# Reshaping a minibinder for the molybdopterin synthase catalytic subunit

Our target is the catalytic subunit of molybdopterin synthase from Alphaproteobacteria, or possibly one domain of it: MHINITKDDFDVNAELYKFNQNISNHGAVSIFIGKVRPEQDLKSMQIDCYPEMAQKEVRNIAEISSAKWSLDAVTVVHRYGLLKPNDNIVIVITGSGHRSDCMKANEFIMDFLKSAAPFWKKEIYSDKEIWIEQNQGDLEKLYEWNKI

We start from this 65-residue helical minibinder: QKLFEELEDLFSEVMKEAIQSGNIDLLQLLQKVKQEFKNVDKYSEEELEEILEELEEEYEELLRQ

A model of the two together, with the target as the first chain:
């Protein structure tokens, strides 16, 4: 299991290469990459966190996901600090014996990262700054995972 | 700081319970605790202690349901 909360940009190919060195499964791998969307007049995105806390909590959800879907391996790299449009924010790689398991686990981890994970995101425009607020719909997605 | 670590421990505990139970009130409490970290540097030690006590009491109440 590889969890990295970092200011540094990451190389998607390097993360996939490292993932494959530590896995012997024959089934499936799922990869999700989140990026800063290039909105009109968006200059940057600031992502704040407490790195040690974020590391702990992201590891916790990765462990829960791995147990729930019997994963062979999990990688989560999540950036913080000042990011620009089109920059990578996050990569989640899940591997398992079965396609459904690794895809569901990846989505579960991403739903957590988008909602409950201890990251605070601010969009910086030419003339304003906006903190991204979490909404009730994001919480409801987490709730629905417990129905299965 | 000791109070900061207590708030972190509360976040972790509420998160595990909320995720395992699917209780929407626990998920809402989790967001409330998360928001306090955004402002934690602005609180006095006394304010943070009061906030932590209130959050812990709310958590315990939800567990009794």
């Amino acid at each position: 299991m590889h969890i990295n909360i970092t200011k540094d940009d990451f190389d998607v190919n390097a993360e996939l290469y490292k993932f494959n060195q530590n896995i012997s499964n024959h089934g499936a791998v799922s990869i999700f990459i989140g990026k800063v969307r290039p909105e009109q007049d968006l200059k940057s995105m600031q992502i704040d966190c407490y790195p040690e806390m974020a590391q702990k909590e992201v590891r916790n959800i990765a462990e829960i996901s791995s147990a729930k879907w019997s994963l062979d391996a999990v990688t989560v790299v999540h950036r913080y600090g000042l990011l620009k449009p089109n920059d990578n924010i996050v990569i989640v790689i899940t591997g398992s014996g079965h396609r459904s398991d690794c895809m569901k686990a990846n989505e579960f981890i991403m739903d957590f990262l988008k909602s409950a994970a201890p990251f605070w995101k601010k969009e910086i425009y030419s003339d304003k700054e906006i903190w991204i607020e979490q909404n009730q719909g994001d919480l409801e997605k987490l709730y629905e995972w417990n129905k299965i | 700081q000791k109070l900061f670590e207590e708030l972190e421990d509360l976040f972790s505990e509420v998160m595990k319970e909320a995720i395992q139970s699917g209780n929407i009130d626990l998920l809402q409490l989790l967001q409330k605790v998360k928001q306090e970290f955004k402002n934690v540097d602005k609180y006095s030690e006394e304010e943070l202690e009061e906030i932590l006590e209130e959050l812990e009491e709310e958590y315990e109440e939800l567990l009794r349901q």

Now, the site. The binder's first helix lies along a target helix carrying M53, K56, E57, N60 and I64. Its second helix runs from target L142 and Y143, past the loop at A117 to F119, to W120 and Y50. Every structure and outcome here is computed, so treat them as plausible estimates, not measurements. Each round mutates the best design so far, which we call the incumbent.

## Round 1: S12->H / I19->A / Q28->E

In the first helix, S12 hydrogen-bonds to target K56 and E57, and I19 rests on target I61 and I64. In the second, Q28 only grazes the target.

Computed binding goes up, and we keep all three mutations. H12 retains the bond to target E57 and lies against K56 and N60. A19 meets target F112, while binder M15 shifts onto target I61 and A116. The helix may simply sit better, though no single mutation can take the credit.

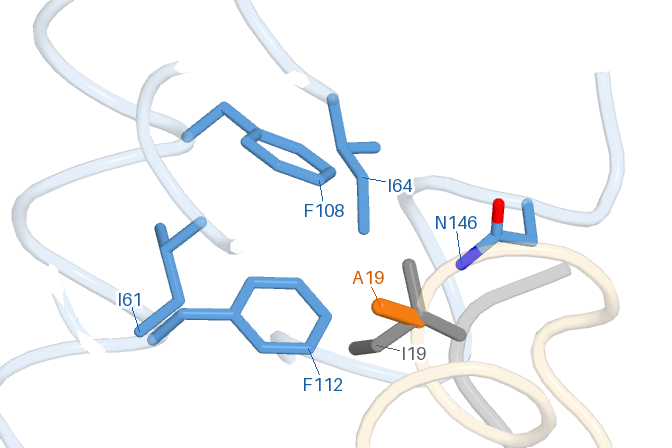
I19->A near target I61, I64 and F112, with the old side chain gray, the new one orange and target residues blue. The close-ups each come from a single predicted structure, whose polar contacts are dashed; some don't hold up in repeat predictions, and the text doesn't count them.

## Round 2: F4->L / H12->S / K16->E

Along the first helix, F4 leans on target Y50, H12 spans target K56, E57 and N60, and K16 brushes that same N60.

This set is expected to hurt badly. L4 has no stable contact, and E16 hardly reaches the target. S12 recovers its hydrogen bonds but lacks histidine's packing, so losing two rings from the interface is a plausible cause.

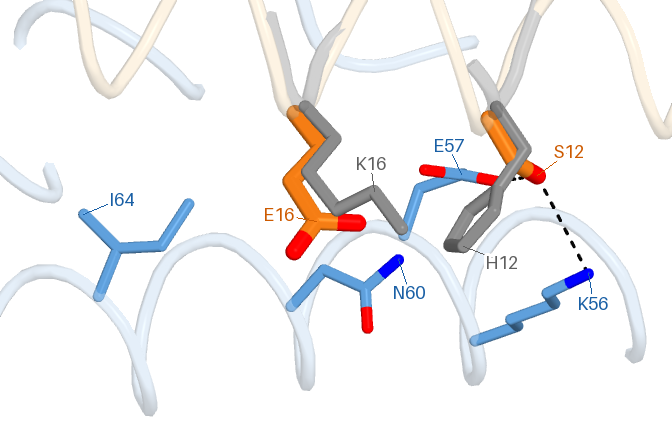
H12->S and K16->E beside target K56, E57, N60 and I64.

## Round 3: K34->A / F37->P

Turn to the second helix. K34 hydrogen-bonds to the target backbone at A117 and F119, and F37 sits among target Y50, M53 and W120.

Computed binding goes far down, and the binder can no longer be placed reliably. Alanine cannot make lysine's side-chain bonds, and proline can disturb a helix, but this round cannot separate those possibilities.

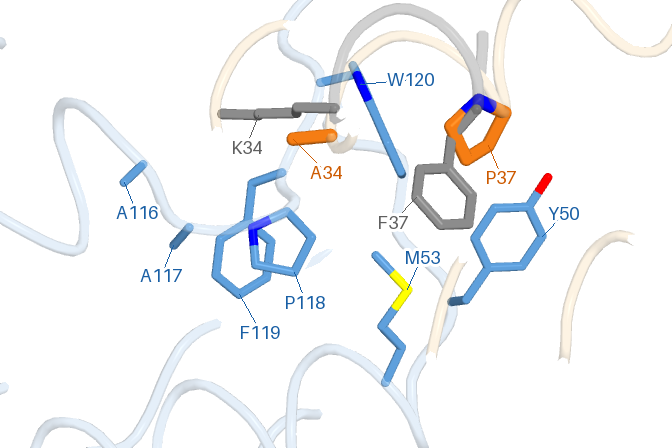
K34->A and F37->P with target Y50, M53 and A116 through W120.

## Round 4: G22->I / K34->M

G22, in the loop between those helices, skims target Y143 and N146. K34 lies on target W120 while bonding to the nearby backbone.

The result is essentially a tie, so the incumbent stays. I22 reaches an aromatic patch that includes target F108, F112 and W145. M34 gives up lysine's side-chain bonds but packs against target A116, A117 and W120. Perhaps a gain offsets a loss, or perhaps both mutations are neutral.

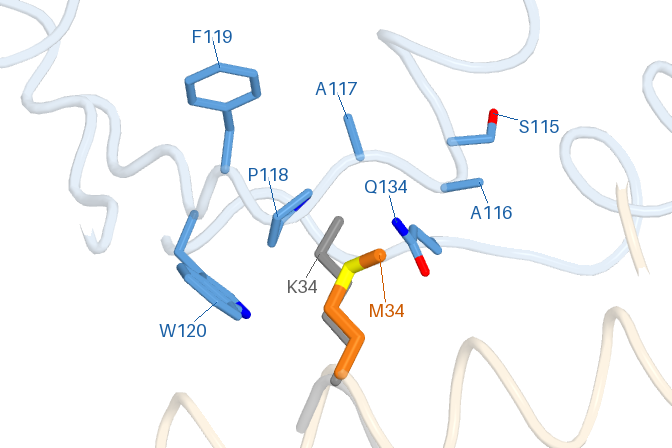
K34->M beside target S115 through W120.

## Round 5: F11->M / H12->D / Q20->L

F11 nestles among target M53, E57 and P118. H12 bonds to that E57, and Q20 touches target I64.

Here computed binding goes down sharply. M11 loses target M53, while L20 stays on target I64. D12 bonds to target N60 but brings a negative charge close to E57. Repulsion and thinner packing could both contribute.

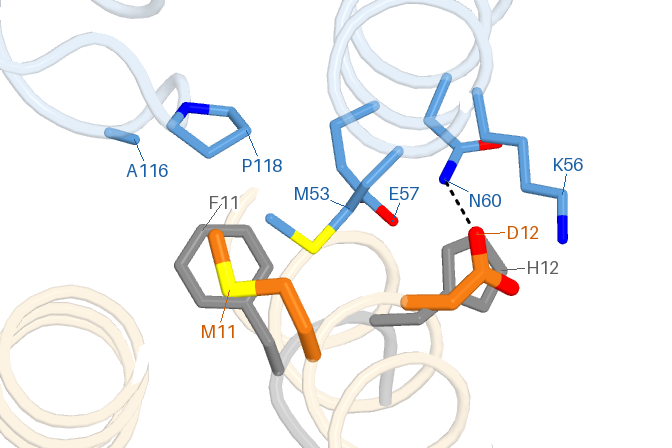
F11->M and H12->D near target M53, E57, N60 and P118.

## Round 6: I24->R / L62->I

I24, early in the second helix, contacts target L139 and Y143. Binder L62, in the third helix, has no lasting contact with the target.

The pair is expected to help, giving us a new incumbent. R24 still lies against target Y143 and adds a salt bridge to E140, while binder I62 stays off the interface. That makes arginine, with its long stem and charged tip, the likelier contributor, although it is not tested alone.

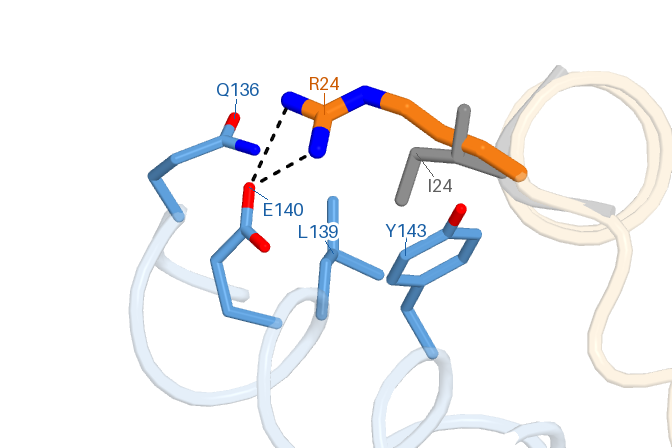
I24->R near target L139, E140 and Y143.

## Round 7: L30->V / K34->D

L30 lightly touches target A116. One turn along, K34 bonds to the backbone of target A117 and F119.

Down goes computed binding, by a wide margin. V30 packs against target A116 and D34 bonds to target W120, but the bonds to the loop are gone. Short, negative aspartate is probably a poor partner for backbone carbonyl oxygens.

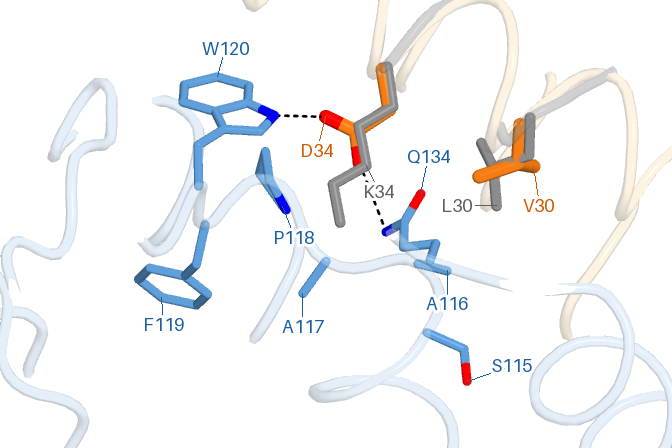
L30->V and K34->D beside target S115 through W120.

## Round 8: F37->P / K38->H

F37 contacts target Y50, M53 and W120, and K38 lies across target W120 and W131.

Computed binding holds about level, and we keep the incumbent. P37 retains phenylalanine's partners, and H38 adds a hydrogen bond to target D48. So proline can be accommodated here, at least in this company, which points suspicion for round 3 toward K34->A.

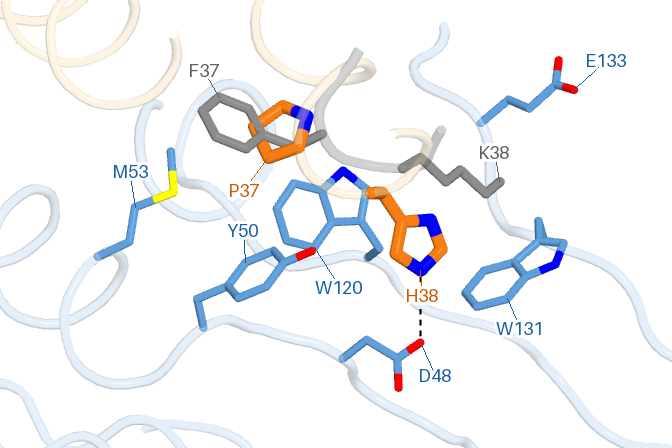
F37->P and K38->H with target D48, Y50, M53, W120 and W131.

## Round 9: H12->I / F37->Q

Now we take one ring from each interface helix: H12, bonded to target E57, and F37, set against target Y50, M53 and W120.

These mutations are expected to hurt severely, and no dependable bound arrangement emerges. Isoleucine's side chain cannot hydrogen-bond, and glutamine may be too polar for its patch, but we have no contacts to check either idea.

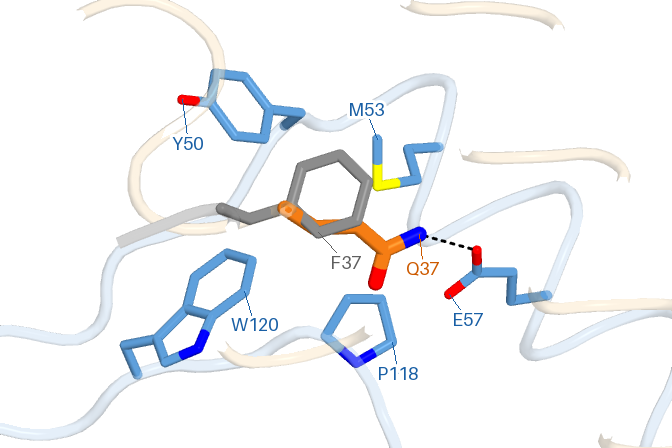
F37->Q near target Y50, M53 and W120.

## Round 10: K16->H / L27->I

K16 makes only glancing contact with target N60 and I64. L27 sits against target F112, L142 and Y143.

Computed binding goes up, so both mutations carry forward. H16 hydrogen-bonds to target N60 and rests on I64, while I27 keeps target L142 and Y143 but loses F112. The compact, polar ring seems the more likely source of the gain, though isoleucine's shape may also count.

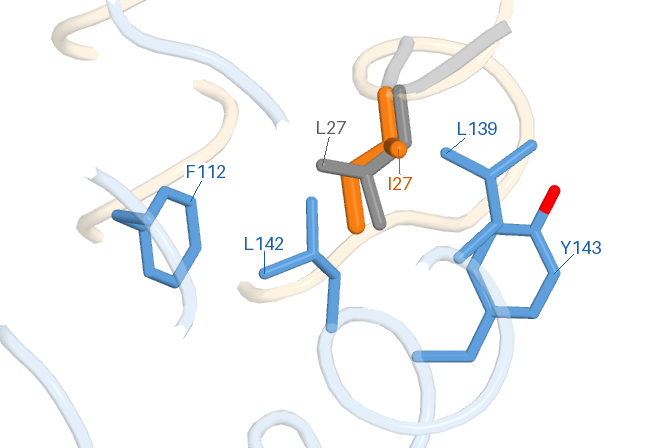
L27->I among target F112, L139, L142 and Y143.

## Round 11: F4->D / G22->H / E28->Q

F4 rests on target Y50, whereas G22 and E28 sit at the fringe, each just reaching target Y143.

The combination is expected to hurt. H22 bonds to target K68 and contacts F108, F112 and W145, and Q28 remains peripheral. However, D4 leaves target Y50, and binder F37 loses its backbone bond to that tyrosine. Those losses may outweigh what the loop adds.

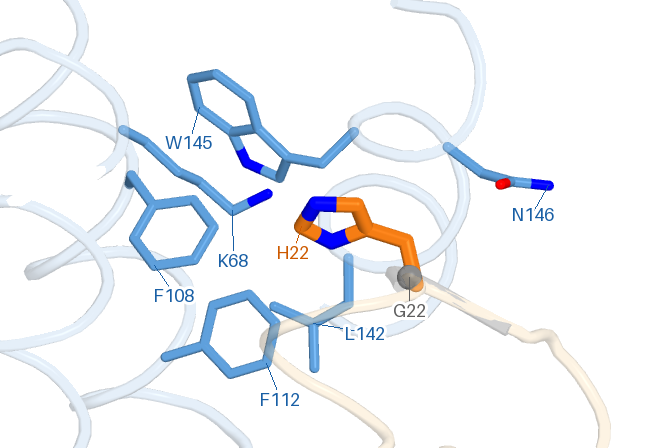
G22->H near target K68, F108, F112 and W145.

## Round 12: F4->Y / I27->Q

Both starting residues are nonpolar, F4 on target Y50 and I27 on target L142 and Y143.

Computed binding goes down steeply. Y4, though still aromatic, holds no consistent contact. Q27 keeps isoleucine's partners and even bonds to their backbone, but those bonds may not repay the cost of taking an amide out of water. Either mutation could be responsible.

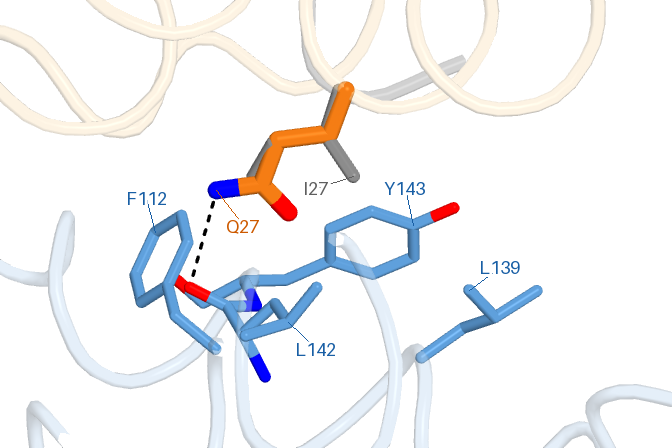
I27->Q among target F112, L139, L142 and Y143.

## Round 13: F4->L / F11->M / R24->A

F4 meets target Y50, and F11 meets target M53, E57 and P118. In this incumbent, R24 lies on target Y143 without the earlier salt bridge.

We expect this trio to hurt a great deal. L4 disengages, M11 keeps only target P118, and A24 still touches target Y143. Reduced aromatic packing along the first helix is a reasonable explanation.

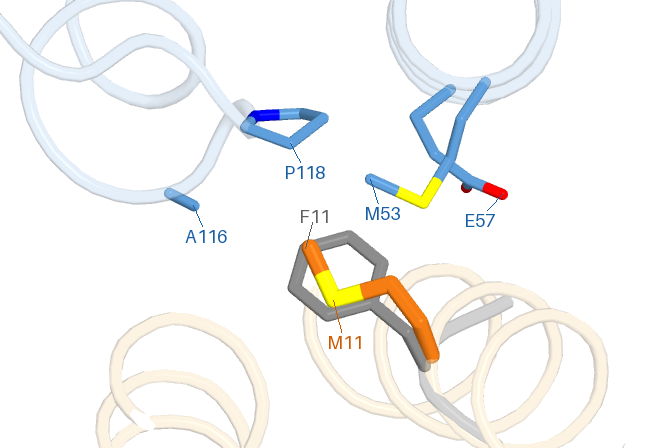
F11->M near target M53, E57, A116 and P118.

## Round 14: F4->Y / H12->K / Q20->D

Again F4 starts on target Y50, and H12 on target K56, E57 and N60. Q20 touches target I64 and makes a backbone hydrogen bond with K68.

Computed binding goes a long way down. Y4 and D20 scarcely reach the target, and K12 has only a backbone bond to target N60. Binder H16 also loses its hydrogen bond. You might expect lysine to pair with target E57, but no salt bridge appears, possibly because target K56 is so near.

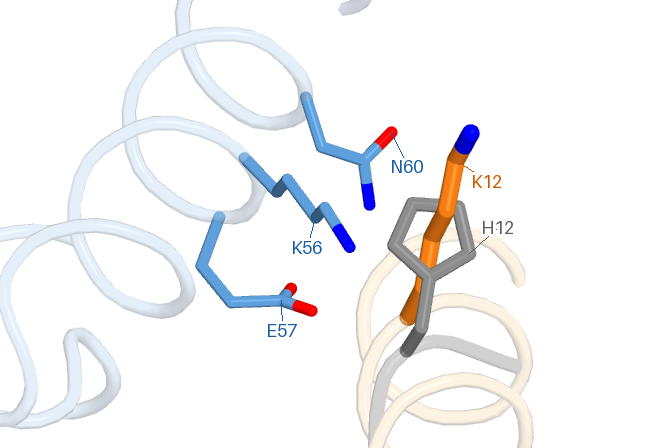
H12->K beside target K56, E57 and N60.

## Round 15: Q20->N / R24->D

Here we shorten Q20, which contacts target I64 and K68, and reverse the charge of R24, which lies on target Y143.

Together they are expected to hurt. D24 gains a hydrogen bond to target N146, but N20 lacks the bond to target K68, and binder H16 slips off target I64. Looser packing, or an acid near target E140, may be the cost.

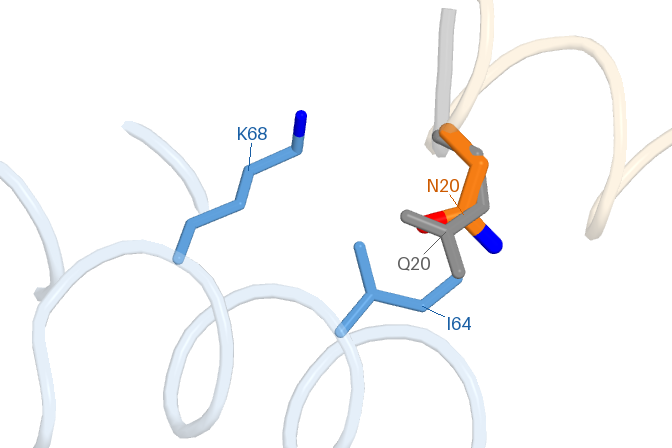
Q20->N beside target I64 and K68.

## Round 16: H12->R / H16->L

Each histidine combines packing with a hydrogen bond, H12 to target E57 and H16 to target N60.

Computed binding goes down heavily, and the incumbent stands. R12 merely touches target E57, and L16 target N60. Both hydrogen bonds vanish, suggesting that bulk alone does not satisfy this polar stretch.

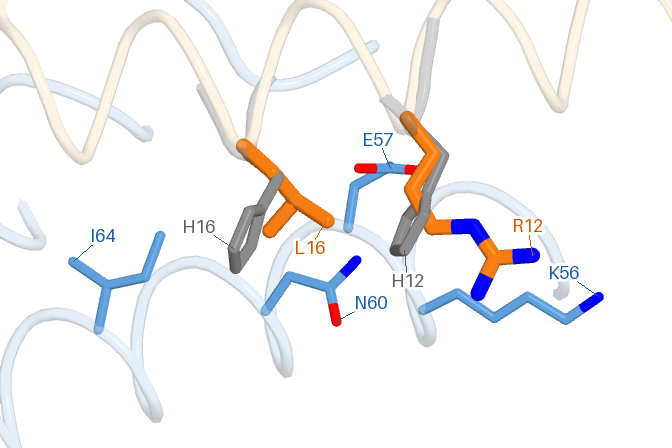
H12->R and H16->L along target K56, E57, N60 and I64.

## What this target wants from a binder

The overall best is the design from round 10, carrying S12->H / K16->H / I19->A / I24->R / L27->I / Q28->E / L62->I. Its computed binding is far better than the starting design's, and its interface is predicted with confidence.

Here is its sequence: QKLFEELEDLFHEVMHEAAQSGNRDLIELLQKVKQEFKNVDKYSEEELEEILEELEEEYEEILRQ

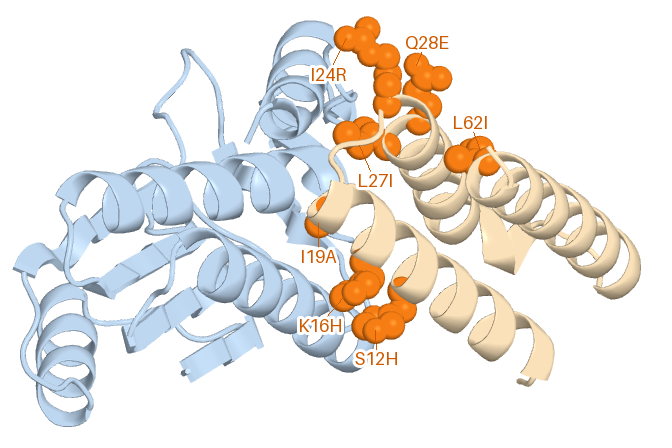
The whole final complex, with the target pale blue, the binder pale orange and side chains that differ from the start as orange spheres.

Because mutations always come in groups, our lessons about single positions are inferences. On the binder's first helix, the predictions favor phenylalanines at 4 and 11, against target Y50, M53 and P118. They favor histidines at 12 and 16, which pack while bonding to target E57 and N60. Binder M15, a small A19 and Q20 cover the surface around target I61, I64 and F112.

On the second helix, they favor arginine at 24 and a branched nonpolar residue at 27, around target Y143. Binder Q31 and K34 bond to the target backbone between S115 and F119, while binder F37 and K38 cover target Y50, W120 and W131. Methionine at 34 and proline at 37 each appear tolerable in one pairing, without a net gain.

The predictions argue against short or acidic residues at 34, charged residues at 12, glutamine at 27 or 37, and replacing either first-helix phenylalanine. Larger residues at 22 add contacts, yet neither design carrying one comes out ahead. What the predictions favor is added contact that leaves the existing packing and hydrogen bonds largely in place.